# Nanobody side chains at the surface of a DUF1033 protein

A binder for this site faces a mixed chemical problem. The surface carries exposed aromatic and methionine side chains, which benefit from burial, close to acidic and basic groups that are costly to strip of water unless they find polar partners. The target is a DUF1033 family protein from an unclassified Sporosarcina, possibly one domain of it, and the binder is a nanobody.

Target sequence: MYEVVYMKADFEPWWMFEEWREYSVTSKTFTDSQSMQEHLQQLIEEMLPQFDYYEHRKGCFHAFWSDSEKHYCEGCEGDSQIYHGIIVLFNDRPNLS

Starting nanobody: QVQLVESGGGLVQAGGSLRLSCVVSGSDFELYNLGWYRQAPGKQRELVAAINDDGDIHYVDSVKGRFTISKDNAKKTVYLQMNSLKPEDTADYFCNLNDWENSGENVWGQGTQVTVSS

Structure prediction before any mutation:
């Protein structure tokens, strides 16, 4: 069972913090790799022109961000960077390449 | 077995400082994600700070500018320097070691209590 998760958080998706699913915005599951890869590729193509930066790690973590999108952090030394992340899972674990 | 032992907790007045230590023992240390979590009574355990083997660091908003995470690879120890402590920081603080990339290993310490009085 493959899953493609789109998330929005103040950390990159490759951290995989214990509560990371709380930042999930959308999720879609697939029984086969080809259908998953087609969805993933479409999502990446839609997101690339929307953001200034893109980084991909380990075949399964994708991060998109722009310097202009930050979260105001009362009491912090500056704003928090917002990341739009994609995580690809296989059987509830990162689909590492 | 990998084991994590926290120390340095205690009672401190608001505005004070504490330094937590977490000594890691067992097999391979250097490639793990390391972090500090905390749990106040009646609340879910929450992330405080994390550091990885590349030296990337992340803090939650509520501690930014007040807490500093660091590690000493030679001593296999991760630290949390807590300054300008507030009563809201009162919690049991847990060290975490995580290896998402290889073993899937996720190890917790037993915790050290921090109590901040007003």
């Amino acid at each position: 069972m493959y899953e493609v998760v789109y998330m929005k958080a103040d950390f990159e998706p490759w951290w995989m913090f214990e509560e990371w699913r709380e930042y999930s915005v959308t999720s879609k599951t697939f029984t086969d790799s080809q259908s998953m890869q087609e969805h993933l590729q479409q999502l990446i193509e839609e997101m690339l022109p929307q953001f200034d930066y893109y980084e991909h790690r380990k075949g399964c973590f994708h991060a998109f961000w722009s310097d202009s999108e930050k979260h105001y952090c009362e009491g912090c030394e500056g704003d928090s960077q917002i990341y739009h992340g994609i995580i690809v899972l296989f059987n509830d674990r990162p689909n590492l390449s | 077995q990998v084991q994590l032992v926290e120390s340095g907790g205690g009672l401190v007045q608001a505005g004070g400082s504490l330094r937590l230590s977490c000594v890691v023992s067992g097999s391979d240390f250097e490639l793990y994600n390391l972090g500090w979590y905390r749990q106040a009574p009646g609340k879910q355990r929450e992330l405080v700070a994390a550091i990885n083997d590349d030296g990337d660091i992340h803090y939650v908003d509520s501690v930014k500018g007040r807490f500093t995470i660091s590690k000493d690879n030679a001593k296999k120890t991760v630290y949390l320097q807590m300054n300008s402590l507030k009563p809201e920081d009162t919690a049991d603080y847990f060290c975490n070691l995580n290896d998402w990339e290889n073993s899937g290993e996720n190890v917790w310490g037993q915790g050290t209590q921090v109590t901040v009085s007003s």

All structures here are models, and all effects on binding are calculated from them rather than measured. Residues are numbered sequentially along each chain, without an antibody numbering scheme.

In the starting model, the nanobody's A50, N52, D56 and H58 in CDR2, with framework L47, cover target W15 and F17. In CDR3, W100 lies against target M16. Each trial makes one swap in the current lead, initially the starting nanobody, and is compared with that lead.

## CDR3 and the aromatic patch

Trial 1 makes the swap G104→L in CDR3, where the glycine only grazes target R93. Predicted affinity is essentially unchanged, and the swap is not kept. The leucine finds no lasting partner, although the nanobody's W100 gains contact with target P94. A hydrophobic side chain that stays unburied probably has little to contribute.

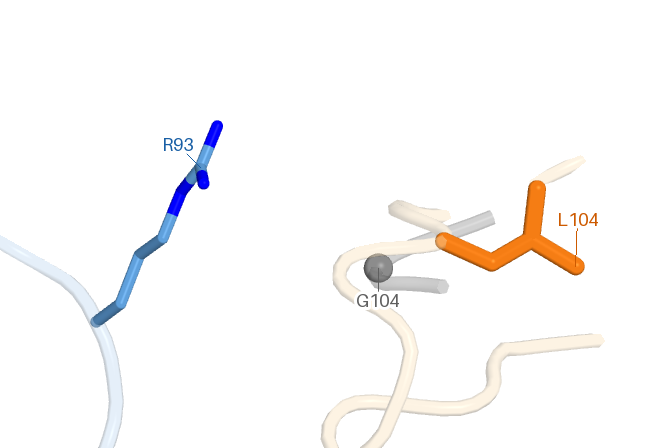
The G104→L swap near target R93, with the old side chain in gray, the new one in orange and target residues in blue. In every panel, a dashed line is a polar contact in that particular model; only those that persist from model to model count as bonds in the text.

Trial 2 tests A50→W in CDR2, replacing a methyl group that rests against target W15 and F17. The variant is strongly disfavored by the calculation and is dropped. No reliable bound arrangement emerges, so its contacts cannot be described. The likely difficulty is steric, since an indole needs far more room than alanine occupies against these rings.

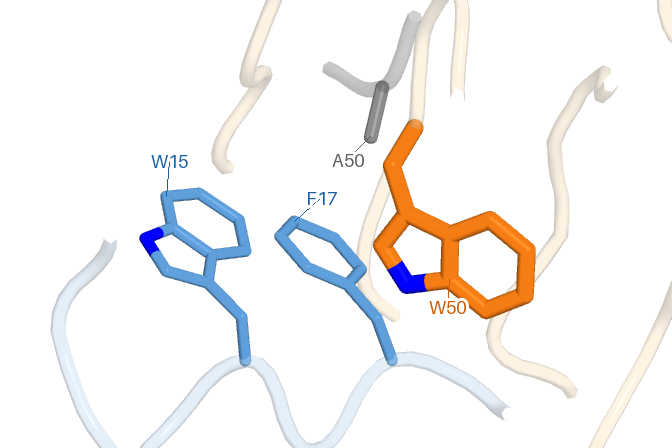
The A50→W swap beside target W15 and F17.

Trial 3 reverses a charge in CDR3 with E101→R. The glutamate lies against target K58 and forms a salt bridge with it. The variant is expected to be a stronger binder and becomes the current lead.

The arginine itself only brushes target R93 and P94, and the gains appear elsewhere. The nanobody's D54 now pairs with target K58, while its N33 and N98 hydrogen-bond to the backbone of target W15 and M16, respectively. Framework D61 loses contact with target C73 but also escapes the like charge of target D10, which the nanobody's H58 no longer touches. The benefit seems to come from this resettling of the interface.

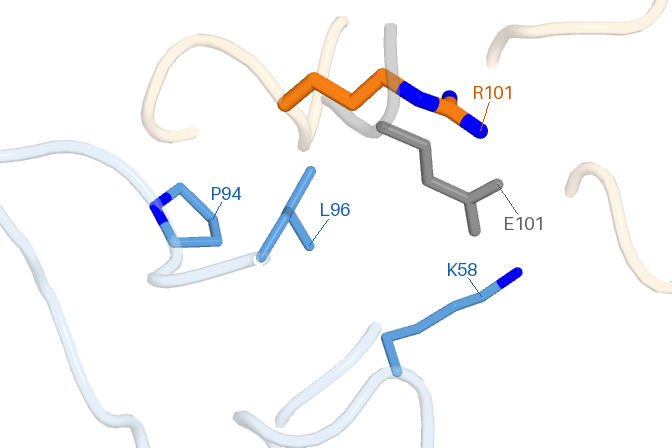
The E101→R swap with target K58, P94 and L96.

Trial 4 introduces S103→K in CDR3, where the serine hydrogen-bonds to the backbone of target D92. Predicted affinity is lower, so serine stays. The lysine lies against D92 without forming a salt bridge, and the hydrogen bond is gone. A new pairing between the nanobody's D53 and target K58 apparently fails to compensate. A short hydroxyl side chain may simply be better placed to reach this backbone.

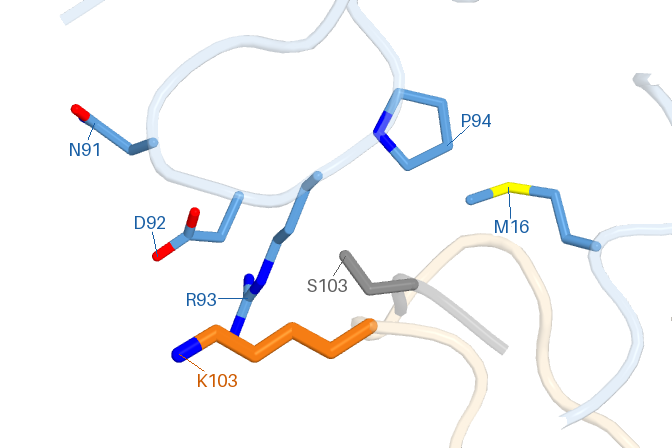
The S103→K swap with target M16 and the stretch from N91 to P94.

## Around target R57 and the loop from M16 to E19

Trial 5 lengthens an acidic side chain in CDR2 with D56→E. The aspartate touches target W15 and forms a salt bridge with target R57. The swap is computed to be favorable and joins R101 in the current lead.

Glutamate keeps the bridge but no longer lies against W15, and framework Y37 gains a hydrogen bond to target E19. Meanwhile the nanobody's D54 loses its bridges to target R57 and K58, and its W100 leaves target P94. The extra methylene may let the carboxylate reach R57 more comfortably, though such mixed changes leave the cause uncertain.

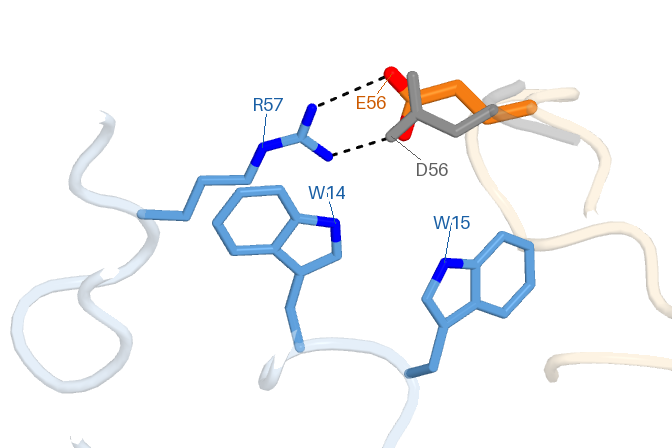
The D56→E swap with target W14, W15 and R57.

Trial 6 examines N98→F in CDR3, at the asparagine that hydrogen-bonds to the backbone of target M16. This variant is expected to be a weaker binder and is set aside. The phenyl ring rests on M16 but cannot supply the hydrogen bond. The nanobody's N33 also loses its bond to the backbone of target W15, Y37 shifts from target E19 to E18, and D61 leaves target C76. Although its D54 regains a bridge to target R57, hydrophobic contact seems a poor exchange for the backbone bonds.

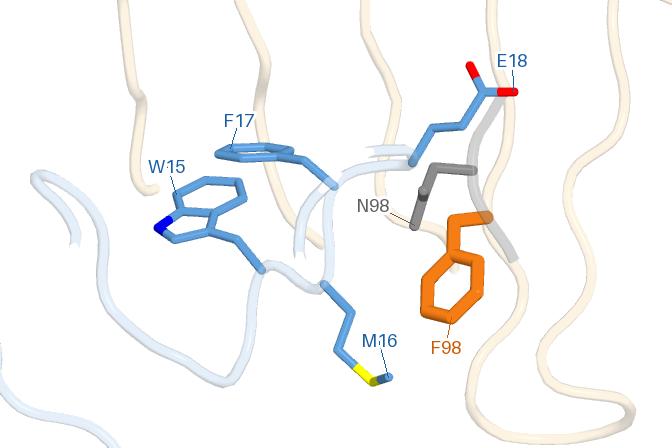
The N98→F swap beside target W15, M16, F17 and E18.

Trial 7 makes the swap D54→K in CDR2, where the aspartate now has only marginal contact with target R57. Predicted affinity is much lower, and the swap is rejected. The model yields no dependable complex. One plausible cause is the loss of an acidic group near target R57 and K58, compounded by a positive charge in its place.

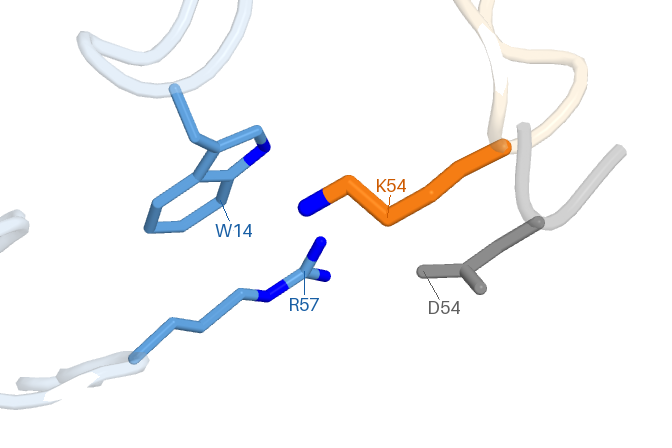
The D54→K swap near target W14 and R57.

Trial 8 turns to N106→I in CDR3, replacing an asparagine that lies against target E18. The swap is disfavored by the calculation and is not retained. Isoleucine touches the same glutamate, so the contacts do not explain the difference. A branched hydrocarbon may be an awkward neighbor for a carboxylate.

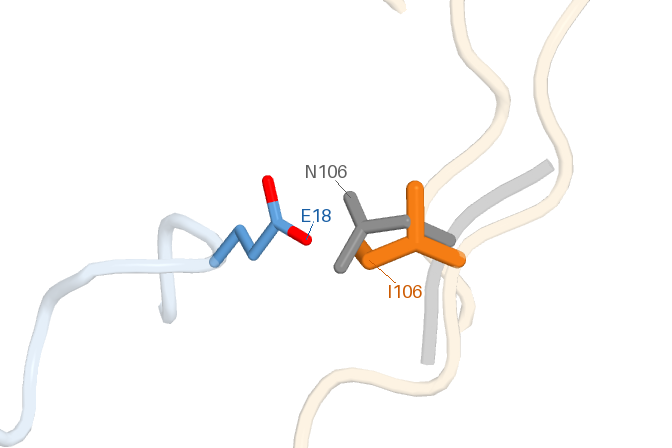
The N106→I swap beside target E18.

Trial 9 replaces the same asparagine, still against target E18, through N106→K. The variant is expected to be a much weaker binder, and the current lead stands. Lysine forms no salt bridge with E18 and instead hydrogen-bonds to the backbone of target M16, while the nanobody's N102 loses its bond to target R93. The long side chain may not fit here without disturbing the pose, whatever its charge.

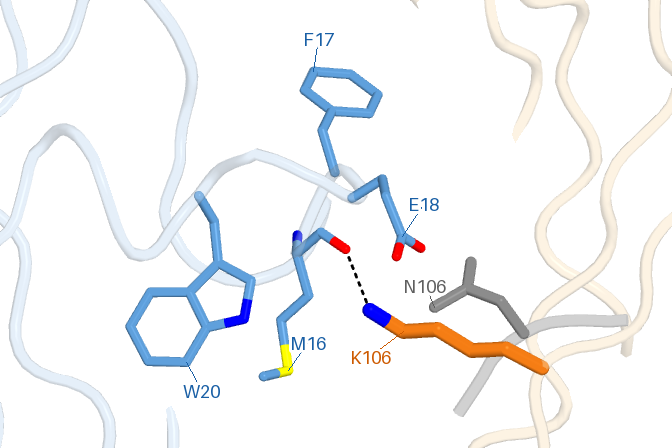
The N106→K swap with target M16, F17, E18 and W20, the previous nanobody being superimposed on the new pose.

## CDR2 and CDR3 along the same face

Trial 10 tests N52→Y in CDR2, where the asparagine sits against target W15. The swap is computed to be highly unfavorable and is discarded. No trustworthy binding geometry is obtained. As at position 50, an aromatic ring may need more space than exists beside W15.

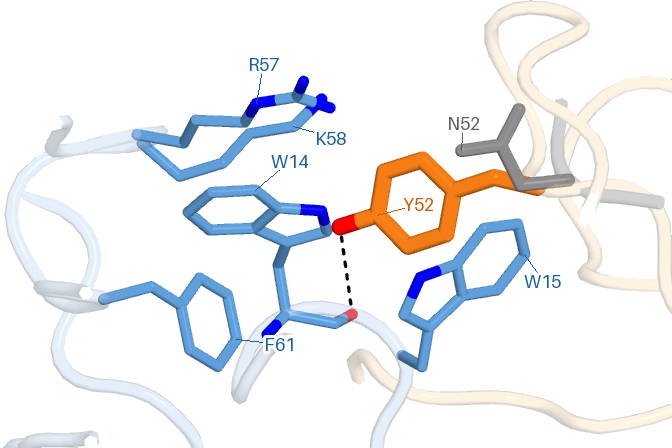
The N52→Y swap among target W14, W15, R57, K58 and F61.

Trial 11 introduces D54→P, again replacing the CDR2 aspartate that skims target R57. The calculation strongly disfavors it, and aspartate remains. Proline makes no persistent contact with the target. The nanobody's N33 comes to rest on target W15, and its R101 approaches the like charge of target K58. Both proline and lysine remove the acid at position 54, which suggests that its charge matters even without a steady bridge. Proline may also strain the loop.

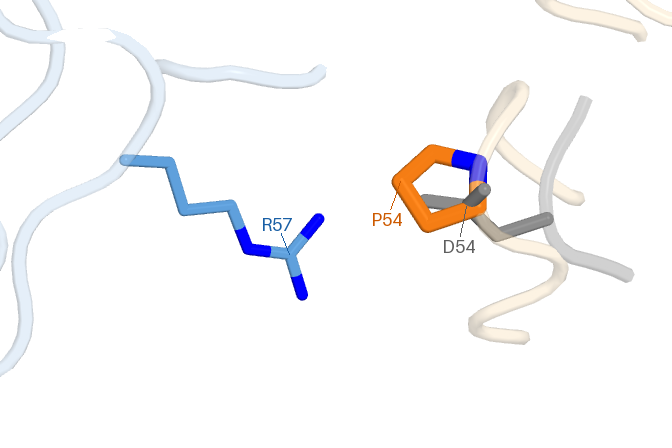
The D54→P swap near target R57.

Trial 12 makes the swap N106→S at the CDR3 asparagine that contacts target E18. Predicted affinity is higher, and serine enters the current lead alongside E56 and R101. It preserves the E18 contact, while the nanobody's Y37 settles against target E19 and the backbone of its S103 gains a hydrogen bond to target W20. Taken with isoleucine and lysine, this suggests that a small polar residue lets the surrounding surfaces meet more closely.

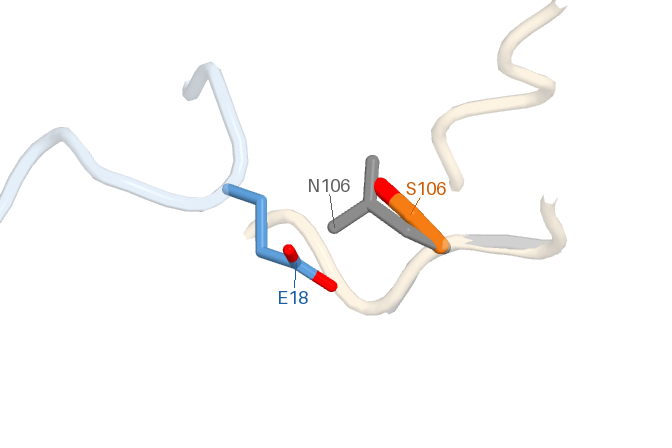
The N106→S swap beside target E18.

Trial 13 examines I57→Q in CDR2, where the isoleucine makes only glancing contact with target W15. The calculation shows no clear preference, so isoleucine stays. Glutamine is equally peripheral, and the only gain is a contact between framework D61 and target D79. This side chain probably contributes little to the interface.

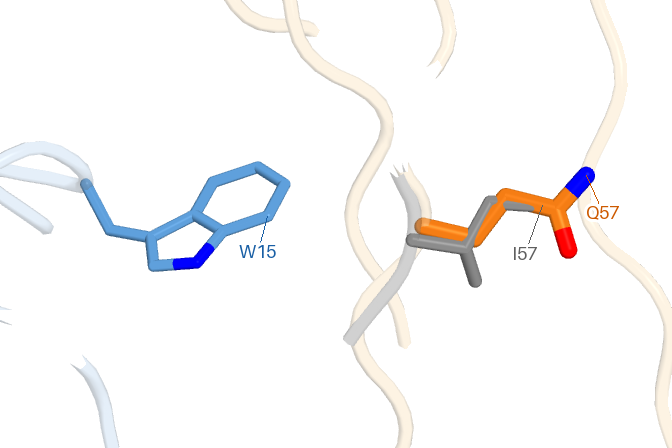
The I57→Q swap near target W15.

Trial 14 introduces N102→D in CDR3, where the asparagine hydrogen-bonds to target R93. The variant is expected to bind about as well as the current lead and is not adopted. Aspartate turns the interaction into a salt bridge. The added attraction may be offset by the greater cost of removing water from a charged group.

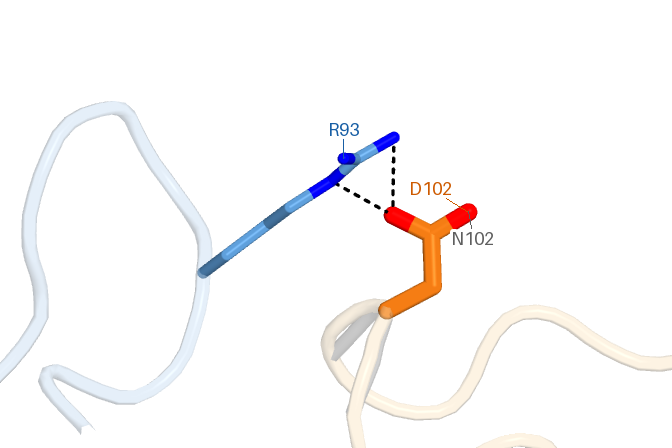
The N102→D swap beside target R93.

Trial 15 tests D54→E at the CDR2 aspartate on the fringe of target R57. The swap is computed to be roughly neutral and is not carried forward. Glutamate reaches target K58 and forms a salt bridge. Of the replacements tried here, only this one keeps both the negative charge and the predicted affinity, so charge appears to matter more than a particular pairing.

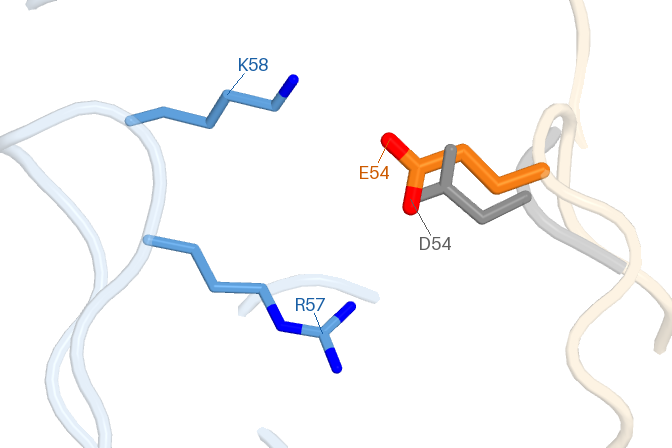
The D54→E swap with target R57 and K58.

Trial 16 makes the swap G104→F in CDR3, where the glycine now lightly touches target M16 and E18. Predicted affinity is lower, and glycine is retained. The ring lies against target R93, as does the nanobody's N102, and its H58 regains contact with target D10. However, the backbone of its S103 loses the bond to target W20, and its S106 trades packing against target E18 for a hydrogen bond. Leucine at 104 was neutral in an earlier lead, so the ring may be disturbing a loop arrangement particular to this one.

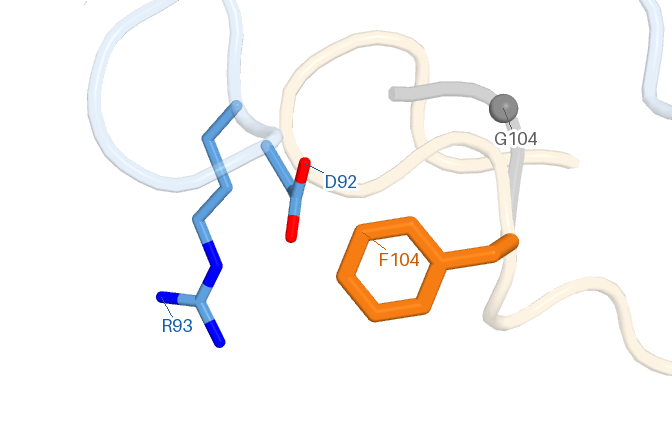
The G104→F swap with target D92 and R93, the previous nanobody being superimposed on the new pose.

## The assembled interface

The best design comes from trial 12 and carries D56→E, E101→R and N106→S. Its interface is modelled with confidence, and it is expected to be a much stronger binder than the starting nanobody.

Final nanobody: QVQLVESGGGLVQAGGSLRLSCVVSGSDFELYNLGWYRQAPGKQRELVAAINDDGEIHYVDSVKGRFTISKDNAKKTVYLQMNSLKPEDTADYFCNLNDWRNSGESVWGQGTQVTVSS

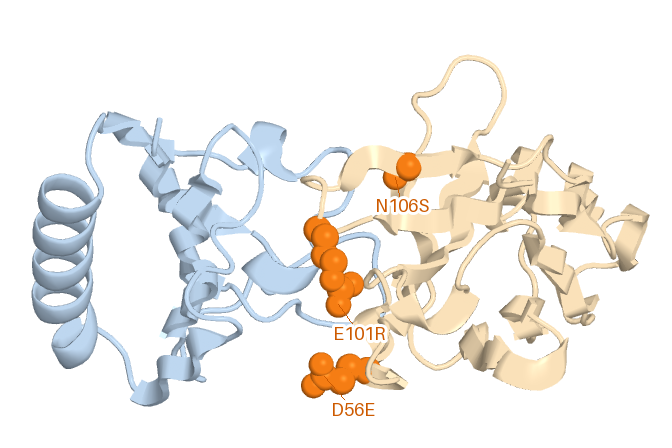
The final complex, with the target in pale blue, the nanobody in pale orange and the side chains that differ from the start as orange spheres.

## What the target wants from a binder

The predictions favor close coverage of target W15 and F17, supplied by the nanobody's L47, A50, N52 and H58. Positions 50 and 52 appear to need compact side chains, and large aromatics are best avoided there. The nanobody's W100 provides hydrophobic bulk against target M16, K58, F61 and L96, while its framework Y37, W108 and D61 meet target E19, E18 and the C76 and S80 region, respectively. These supporting positions were not varied.

Short polar side chains are favored along the target's exposed backbone, with the nanobody's N33 bonding to W15, N98 to M16 and S103 to D92. Near target R57 and K58, the calculations prefer glutamate at nanobody position 56 and either acid at 54, where lysine and proline are strongly disfavored.

In CDR3, the predictions favor serine at 106 over asparagine, isoleucine or lysine, accept asparagine or aspartate at 102 opposite target R93, and give no reason to enlarge G104. Arginine is preferred to glutamate at 101, apparently through indirect effects. A new salt bridge or hydrophobic contact does not by itself raise predicted affinity here, and swaps that cost backbone hydrogen bonds are best avoided.